# Fitting an antibody to a charged face of penicillinase repressor

How does an antibody grip a surface rich in arginine, lysine and small polar side chains? This largely helical site on penicillinase repressor from Idiomarinaceae interacts readily with water, so a binder must offer new partners to the groups it buries. All structures and binding effects here are computed and await experimental testing.

Target: MKLGELETLILKLIWESGGGSVKDVYNRVKPLRALTQNTVQSTLERLYRKGLLTRKKQGHAFIYASKLTKEQLTAQLLTQLMAEFDSDPSMTIAAFVEQNQAISDEKMQQLRQLVNALKAQESGDA

Starting antibody Fv: VH: QVQLVQSGAEVKKPGASVKVSCKGSGYTFIDYPMHWVRQAPGQRLEWIGEIYFANSNIKYNQKFKGRVTLTVDISASTAYMELSSLRSEDTAVYYCAREDDDEDLYGAMTIWGQGTLVTVSS VL: DVVMTQSPLSLPVTPGEPASISCRSSQSVQYSNGKSYLNWYLQKPGQSPQLLIYGVSNRFSGVPDRFSGSGSGTDFTLKISRVEAEDVGVYYCMQLFEDTFTFGQGTKVEIK

A model of the two together, with the target as the first chain:
Amino acid sequence: MKLGELETLILKLIWESGGGSVKDVYNRVKPLRALTQNTVQSTLERLYRKGLLTRKKQGHAFIYASKLTKEQLTAQLLTQLMAEFDSDPSMTIAAFVEQNQAISDEKMQQLRQLVNALKAQESGDA
Amino acid sequence: QVQLVQSGAEVKKPGASVKVSCKGSGYTFIDYPMHWVRQAPGQRLEWIGEIYFANSNIKYNQKFKGRVTLTVDISASTAYMELSSLRSEDTAVYYCAREDDDEDLYGAMTIWGQGTLVTVSS
Amino acid sequence: DVVMTQSPLSLPVTPGEPASISCRSSQSVQYSNGKSYLNWYLQKPGQSPQLLIYGVSNRFSGVPDRFSGSGSGTDFTLKISRVEAEDVGVYYCMQLFEDTFTFGQGTKVEIK
């Protein structure tokens, strides 16, 4: 899954400030980018169809909220990349550890949690 | 350059299943949603469902829910539509169609496969 | 469920003359910001459908400017200012609203 620049910006804003209607999100984006409510509406709908947002109708408008945390999305993207390149998870994690010159006990525990999440994600996708 | 090439025509008996393939080339396959649309002889176009490949996020037309399964082989850049419990009214040309990921083109199916005729004979 | 109704279903035309196709939805397909995701497709004889108009009124790349779309709410129109022989085929409106994609019945445009 690839996220466009605007999709990424909007998703980050939703993680930081919570969800809302197209008008709410537009008001948060407008100071940052020159764009229209129509563009924001289409972007929110595409993020919903990508499974990254939930959508509920309240009165006349849809209310959007994040479906995944930043970490959950990161885990999905890593799993997708490994599947696309037919990469071995163990060798990929080894390369990641090698790129970190010093691994503390806290970092090692974080890496174990990441490995467990990737194994669960890979097994569920297979 | 961007192409969708579908599998060949099929003849099936009522109650059987059919699996139509759609191979994409000339683009990054998993970045775009794939739609399936059918057209019975002399009838309107009818949306079957869509799949976003990266997380297998699938939506079906309620009419087909329970009989249709959309799948993908990412490494082969190929989408599949399987329709089970076939009836004579399922005789149609089945199309795959790619939606553009540009926000301005949201919901627009800009690239279509050539179609696959499925004939269900009683 | 949204039902899309086109009229006319058959439209014989003389080359060089205008054509107009109506598409009506059974309920509003307009989002709270005023946007409708209504598209027009042409299926030429023996071919797959091709996109003409997206988002009610925007011409897709390579589509001649004799094609124009308009409308809002439940009423939408495709116009061809001067029909050419290459414009024959079946025209479909299609909407996306609340997780569903729905096509109209089609309007067969043919030269008389």

Numbering is sequential along each chain. Antibody residues are marked heavy or light, and each variant is compared with the parent, the best design so far.

## Tyrosine in place of heavy Asp100, threonine in place of light Tyr37

True or false: these substitutions make the antibody a weaker binder.

Prediction: True, it becomes far weaker. In the parent, the heavy Asp100 backbone hydrogen-bonds to target Arg46, while light Tyr37 touches and hydrogen-bonds to target Ser42. Threonine is probably too short to do likewise, though the variant cannot be placed reliably.

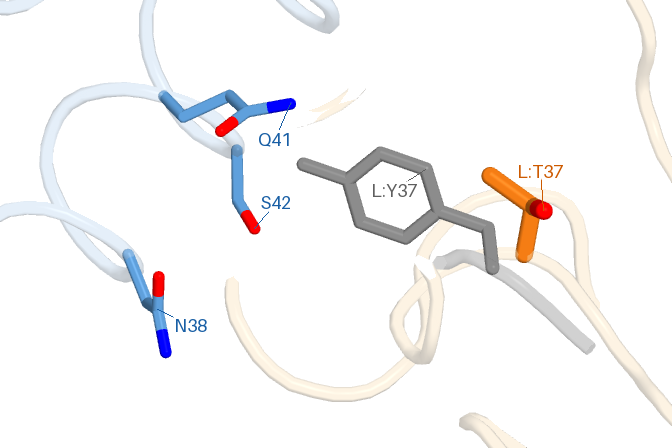
Threonine (orange) in place of light Tyr37 (gray), with target Asn38, Gln41 and Ser42 (blue). These views use one predicted model apiece and draw its polar contacts as dashes; the text goes by what most predictions agree on, which may be fewer bonds.

## Tyrosine in place of heavy Asp100, aspartate in place of heavy Tyr106 and light Phe101

What would you expect from this combination?

Prediction: Expect much weaker binding. Heavy Tyr106 ordinarily lies against target Ser42, Glu45, Arg46 and Arg49, and light Phe101 grazes that last arginine. The new arrangement is uncertain, but added negative charge seems a poor exchange for aromatic surface.

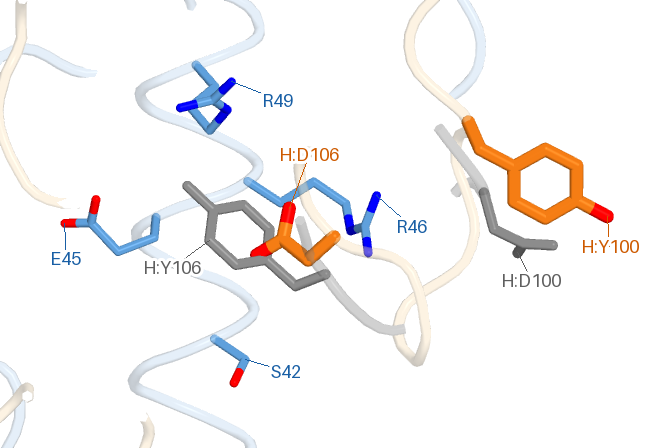
Aspartate in place of heavy Tyr106 and tyrosine in place of heavy Asp100, with target Arg46 and Arg49.

## Arginine in place of heavy Glu50, proline in place of light Ser32

Assume both are introduced. Is binding predicted to drop?

Prediction: Yes, sharply. The parent's heavy Glu50 forms a salt bridge with target Arg49, and light Ser32 touches target His60 and Ala61. No dependable structure emerges, but facing arginines could repel, and proline could distort the loop.

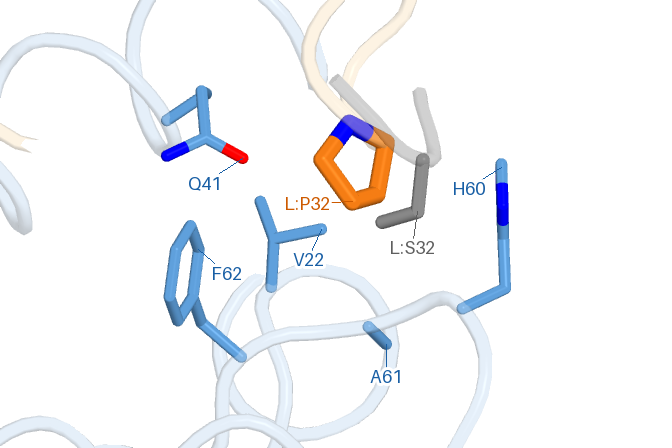
Proline in place of light Ser32, overlaid on the parent's pose, with target His60 and Ala61.

## Aspartate in place of heavy Asn57, proline in place of heavy Asp100, tryptophan in place of heavy Tyr106

Does this variant weaken or strengthen the association?

Prediction: It weakens it greatly. Heavy Asn57 normally hydrogen-bonds to the target Arg49 backbone, and the other two positions meet target Arg46. Proline may strain the loop or tryptophan crowd the helix, although the new contacts are unresolved.

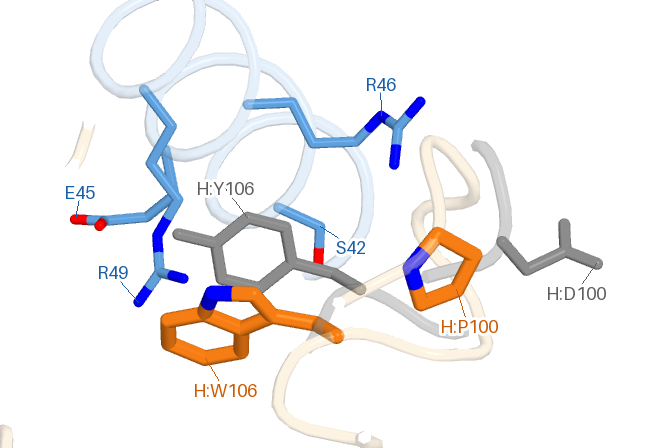
Tryptophan in place of heavy Tyr106 and proline in place of heavy Asp100, with target Arg46 and Arg49.

## Tryptophan in place of heavy Tyr52 and light Tyr31, aspartate in place of heavy Asn57

Is binding lower or higher afterward?

Prediction: Far lower. In the parent, both tyrosines combine packing with hydrogen bonding, heavy Tyr52 to target Arg46 and light Tyr31 to target Glu45. Larger rings may not fit, but the variant's position is too doubtful to tell.

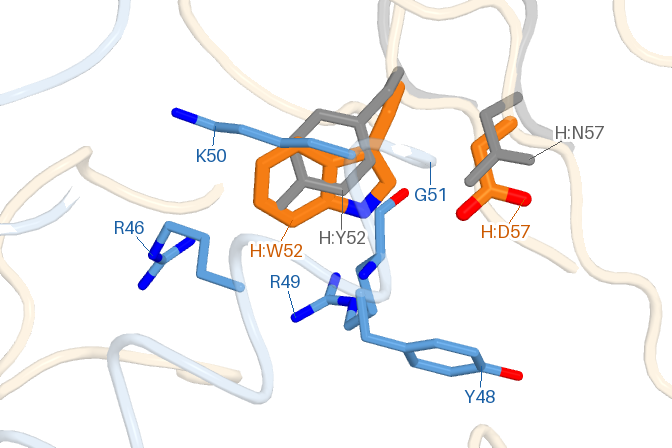
Tryptophan in place of heavy Tyr52 and aspartate in place of heavy Asn57, overlaid on the parent's pose, with target Arg46, Arg49 and Lys50.

## Leucine in place of light Tyr31, glycine in place of light Asn33, valine in place of light Thr100

True or false: this variant binds more weakly.

Prediction: True. Leucine keeps the tyrosine's contact with target Gln41 but loses target Glu45 and Phe62. Glycine gives up a hydrogen bond to target Asn38, and light position 100 makes no lasting contact either way. Light Asp99 also approaches target Glu45, possibly adding repulsion.

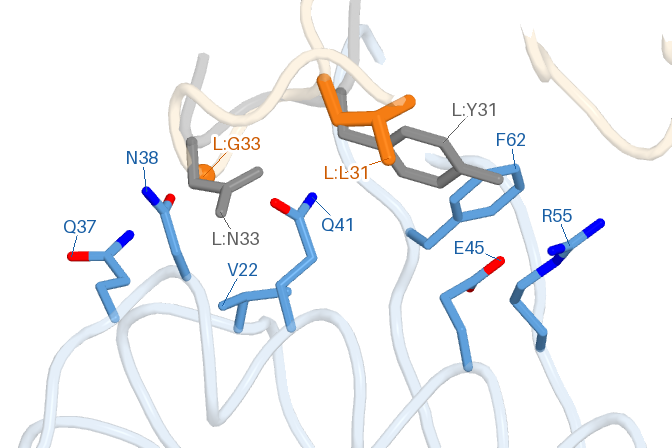
Leucine in place of light Tyr31 and glycine in place of light Asn33, with target Asn38, Gln41, Glu45 and Phe62.

## Leucine in place of heavy Asp100, phenylalanine in place of heavy Tyr106, alanine in place of light Asp99

What should happen when this variant meets the target?

Prediction: Expect far weaker binding. The parent's light Asp99 hydrogen-bonds to target Tyr48 and pairs with the charge of target Arg55. Alanine's side chain can do neither, a plausible cost, though no trustworthy geometry confirms it.

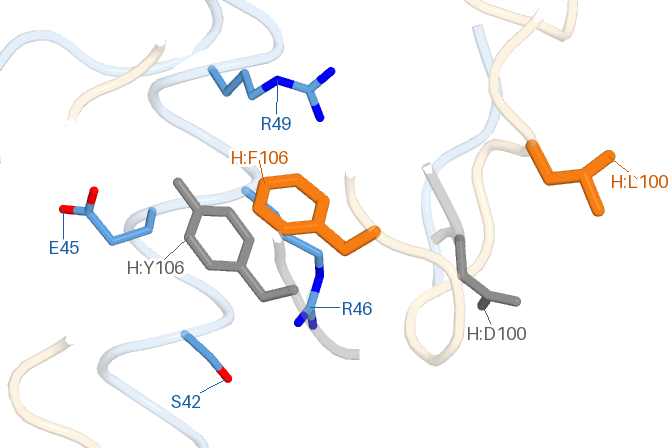
Phenylalanine in place of heavy Tyr106 and leucine in place of heavy Asp100, with target Arg46 and Arg49.

## Phenylalanine in place of heavy Tyr52 and heavy Asp101, glutamate in place of light Asp99

Suppose these are made together. Does predicted binding fall?

Prediction: Yes, steeply. Heavy Tyr52 loses the hydroxyl available to target Arg46, which heavy Asp101 only brushes. Glutamate keeps its charge but may be too long beside target Tyr48 and Arg55. How the variant sits remains unclear.

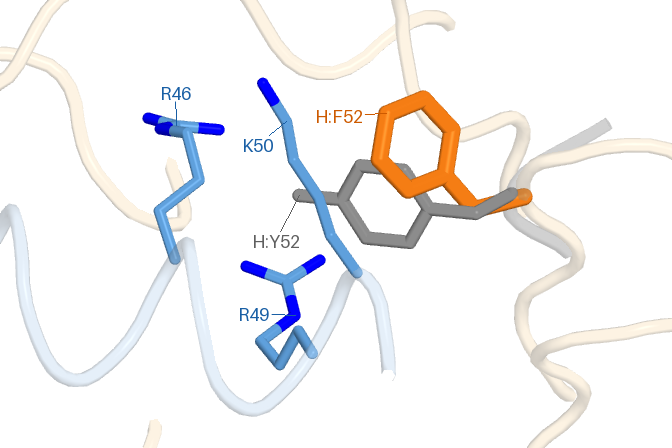
Phenylalanine in place of heavy Tyr52, overlaid on the parent's pose, with target Arg46, Arg49 and Lys50.

## Glutamate in place of heavy Asp100, lysine in place of heavy Glu103, glutamine in place of light Tyr37

Do these substitutions loosen or tighten the association?

Prediction: They loosen it. Heavy Glu103 starts near target Glu7, so lysine might relieve repulsion. Losing the tyrosine at target Ser42 may outweigh that, but the new contacts cannot be established.

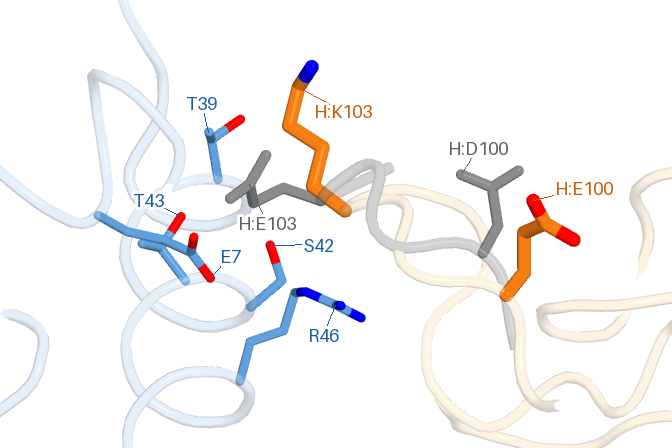
Lysine in place of heavy Glu103 and glutamate in place of heavy Asp100, with target Glu7, Thr39 and Arg46.

## Asparagine in place of heavy Asp31, glycine in place of light Glu98

Is binding lower or higher with this pair?

Prediction: Neither; essentially the same. Asparagine preserves contact with target Lys2. Glycine surrenders a salt bridge to target Lys57 and packing against target Phe62. Perhaps in compensation, its backbone hydrogen-bonds to target Arg55, and light Phe97 meets target Phe62. The starting design remains the parent.

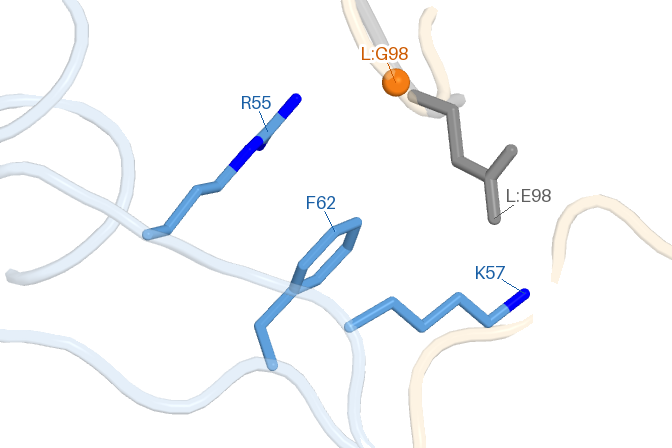
Glycine in place of light Glu98, with target Arg55, Lys57 and Phe62.

## Phenylalanine in place of heavy Leu105, histidine in place of light Lys35

True or false: these substitutions weaken binding.

Prediction: False, they strengthen it. Histidine retains lysine's packing against target Asn38 and adds a hydrogen bond, while heavy position 105 only skims target Arg46 before and after. The new bond may explain the gain, though neither substitution is tested alone. Both carry forward.

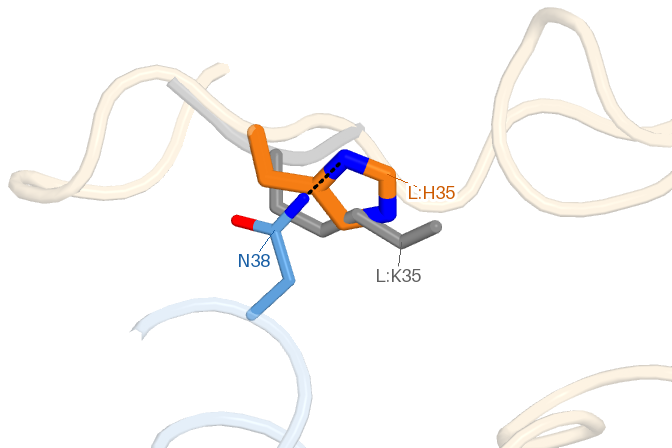
Histidine in place of light Lys35, with target Asn38.

## Asparagine in place of heavy Asp31, phenylalanine in place of light Tyr31

What would you expect from applying these to the new parent?

Prediction: Expect roughly unchanged binding. Asparagine again touches target Lys2. Phenylalanine loses the hydrogen bond to target Glu45 but still rests against target Gln41, Glu45 and Phe62, suggesting that the ring matters more than the hydroxyl. Neither substitution is kept.

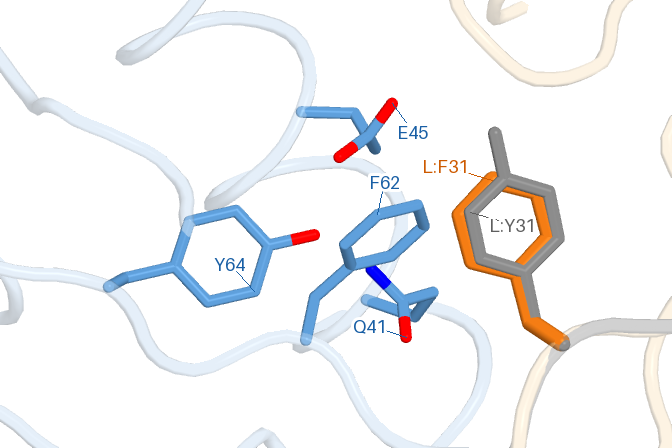
Phenylalanine in place of light Tyr31, with target Gln41, Glu45 and Phe62.

## Valine in place of light His35, aspartate in place of light Phe97, glycine in place of light Glu98

Assume all three are introduced. Is binding predicted to drop?

Prediction: No, it rises. Valine loses histidine's hydrogen bond but packs against target Asn38 and Gln41. Where phenylalanine grazed target Lys57, aspartate's backbone hydrogen-bonds to target Arg55. Glycine forfeits the salt bridge to target Lys57 but may let the loop settle, as light Phe101 now rests on target Arg49. This variant becomes the parent.

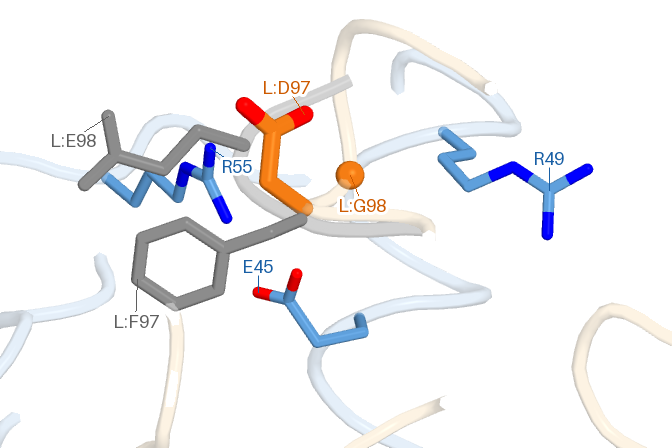
Glycine in place of light Glu98 and aspartate in place of light Phe97, with the earlier antibody overlaid on the new pose beside target Glu45, Arg49 and Arg55.

## Methionine in place of heavy Pro33, glycine in place of light Asn33

Does this variant weaken or strengthen the association?

Prediction: It strengthens it. Proline makes no stable contact, whereas flexible methionine reaches target Arg49. That arginine loses packing from heavy Tyr52 but gains a hydrogen bond with heavy Tyr106. Glycine sheds asparagine's bond to target Asn38 and most of its packing, so the gain may arise around the arginine, though credit cannot be divided. Both substitutions are kept.

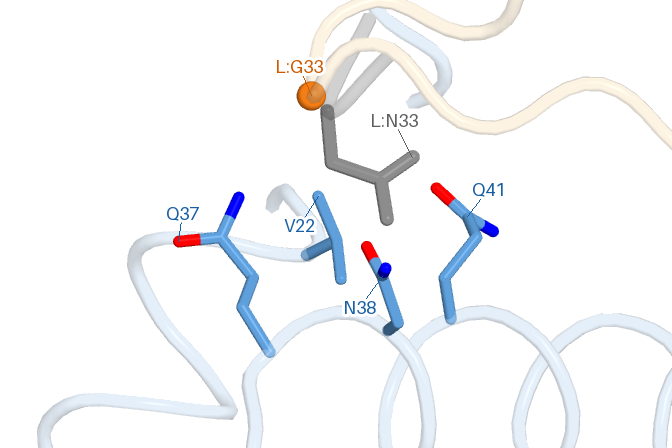
Glycine in place of light Asn33, with target Gln37, Asn38 and Gln41.

## What this target wants from a binder

This last variant is the best overall, with far stronger predicted binding than the start. It carries heavy Met33 and Phe105, and light Gly33, Val35, Asp97 and Gly98.

Final design: VH: QVQLVQSGAEVKKPGASVKVSCKGSGYTFIDYMMHWVRQAPGQRLEWIGEIYFANSNIKYNQKFKGRVTLTVDISASTAYMELSSLRSEDTAVYYCAREDDDEDFYGAMTIWGQGTLVTVSS VL: DVVMTQSPLSLPVTPGEPASISCRSSQSVQYSGGVSYLNWYLQKPGQSPQLLIYGVSNRFSGVPDRFSGSGSGTDFTLKISRVEAEDVGVYYCMQLDGDTFTFGQGTKVEIK

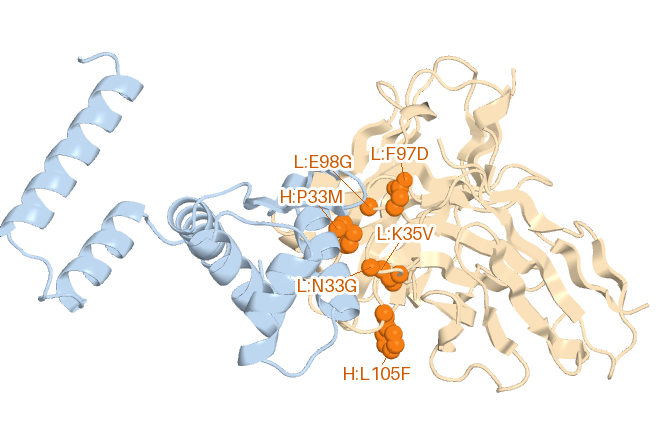
The final complex, with the target pale blue, the antibody pale orange and side chains that differ from the start as orange spheres.

The predictions favor surrounding target Arg49 with both charge and packing: acids at heavy 50 and 99, tyrosine at heavy 106, and nonpolar side chains at heavy 33 and light 101. Target Arg46 is held by the backbone of heavy 100 to 102. On the light chain, they favor tyrosine or phenylalanine at 31, tyrosine at 37 for target Ser42, and aspartate at 99 for target Tyr48 and Arg55. Light 33, 35 and 98 can accept smaller residues.

They disfavor combinations that reverse the charge of heavy Glu50, resize the contacting tyrosines or replace light Asp99. Replacing heavy Asp100 also fares poorly, but always alongside a lost tyrosine. Because substitutions come in groups, each single-position preference remains an inference.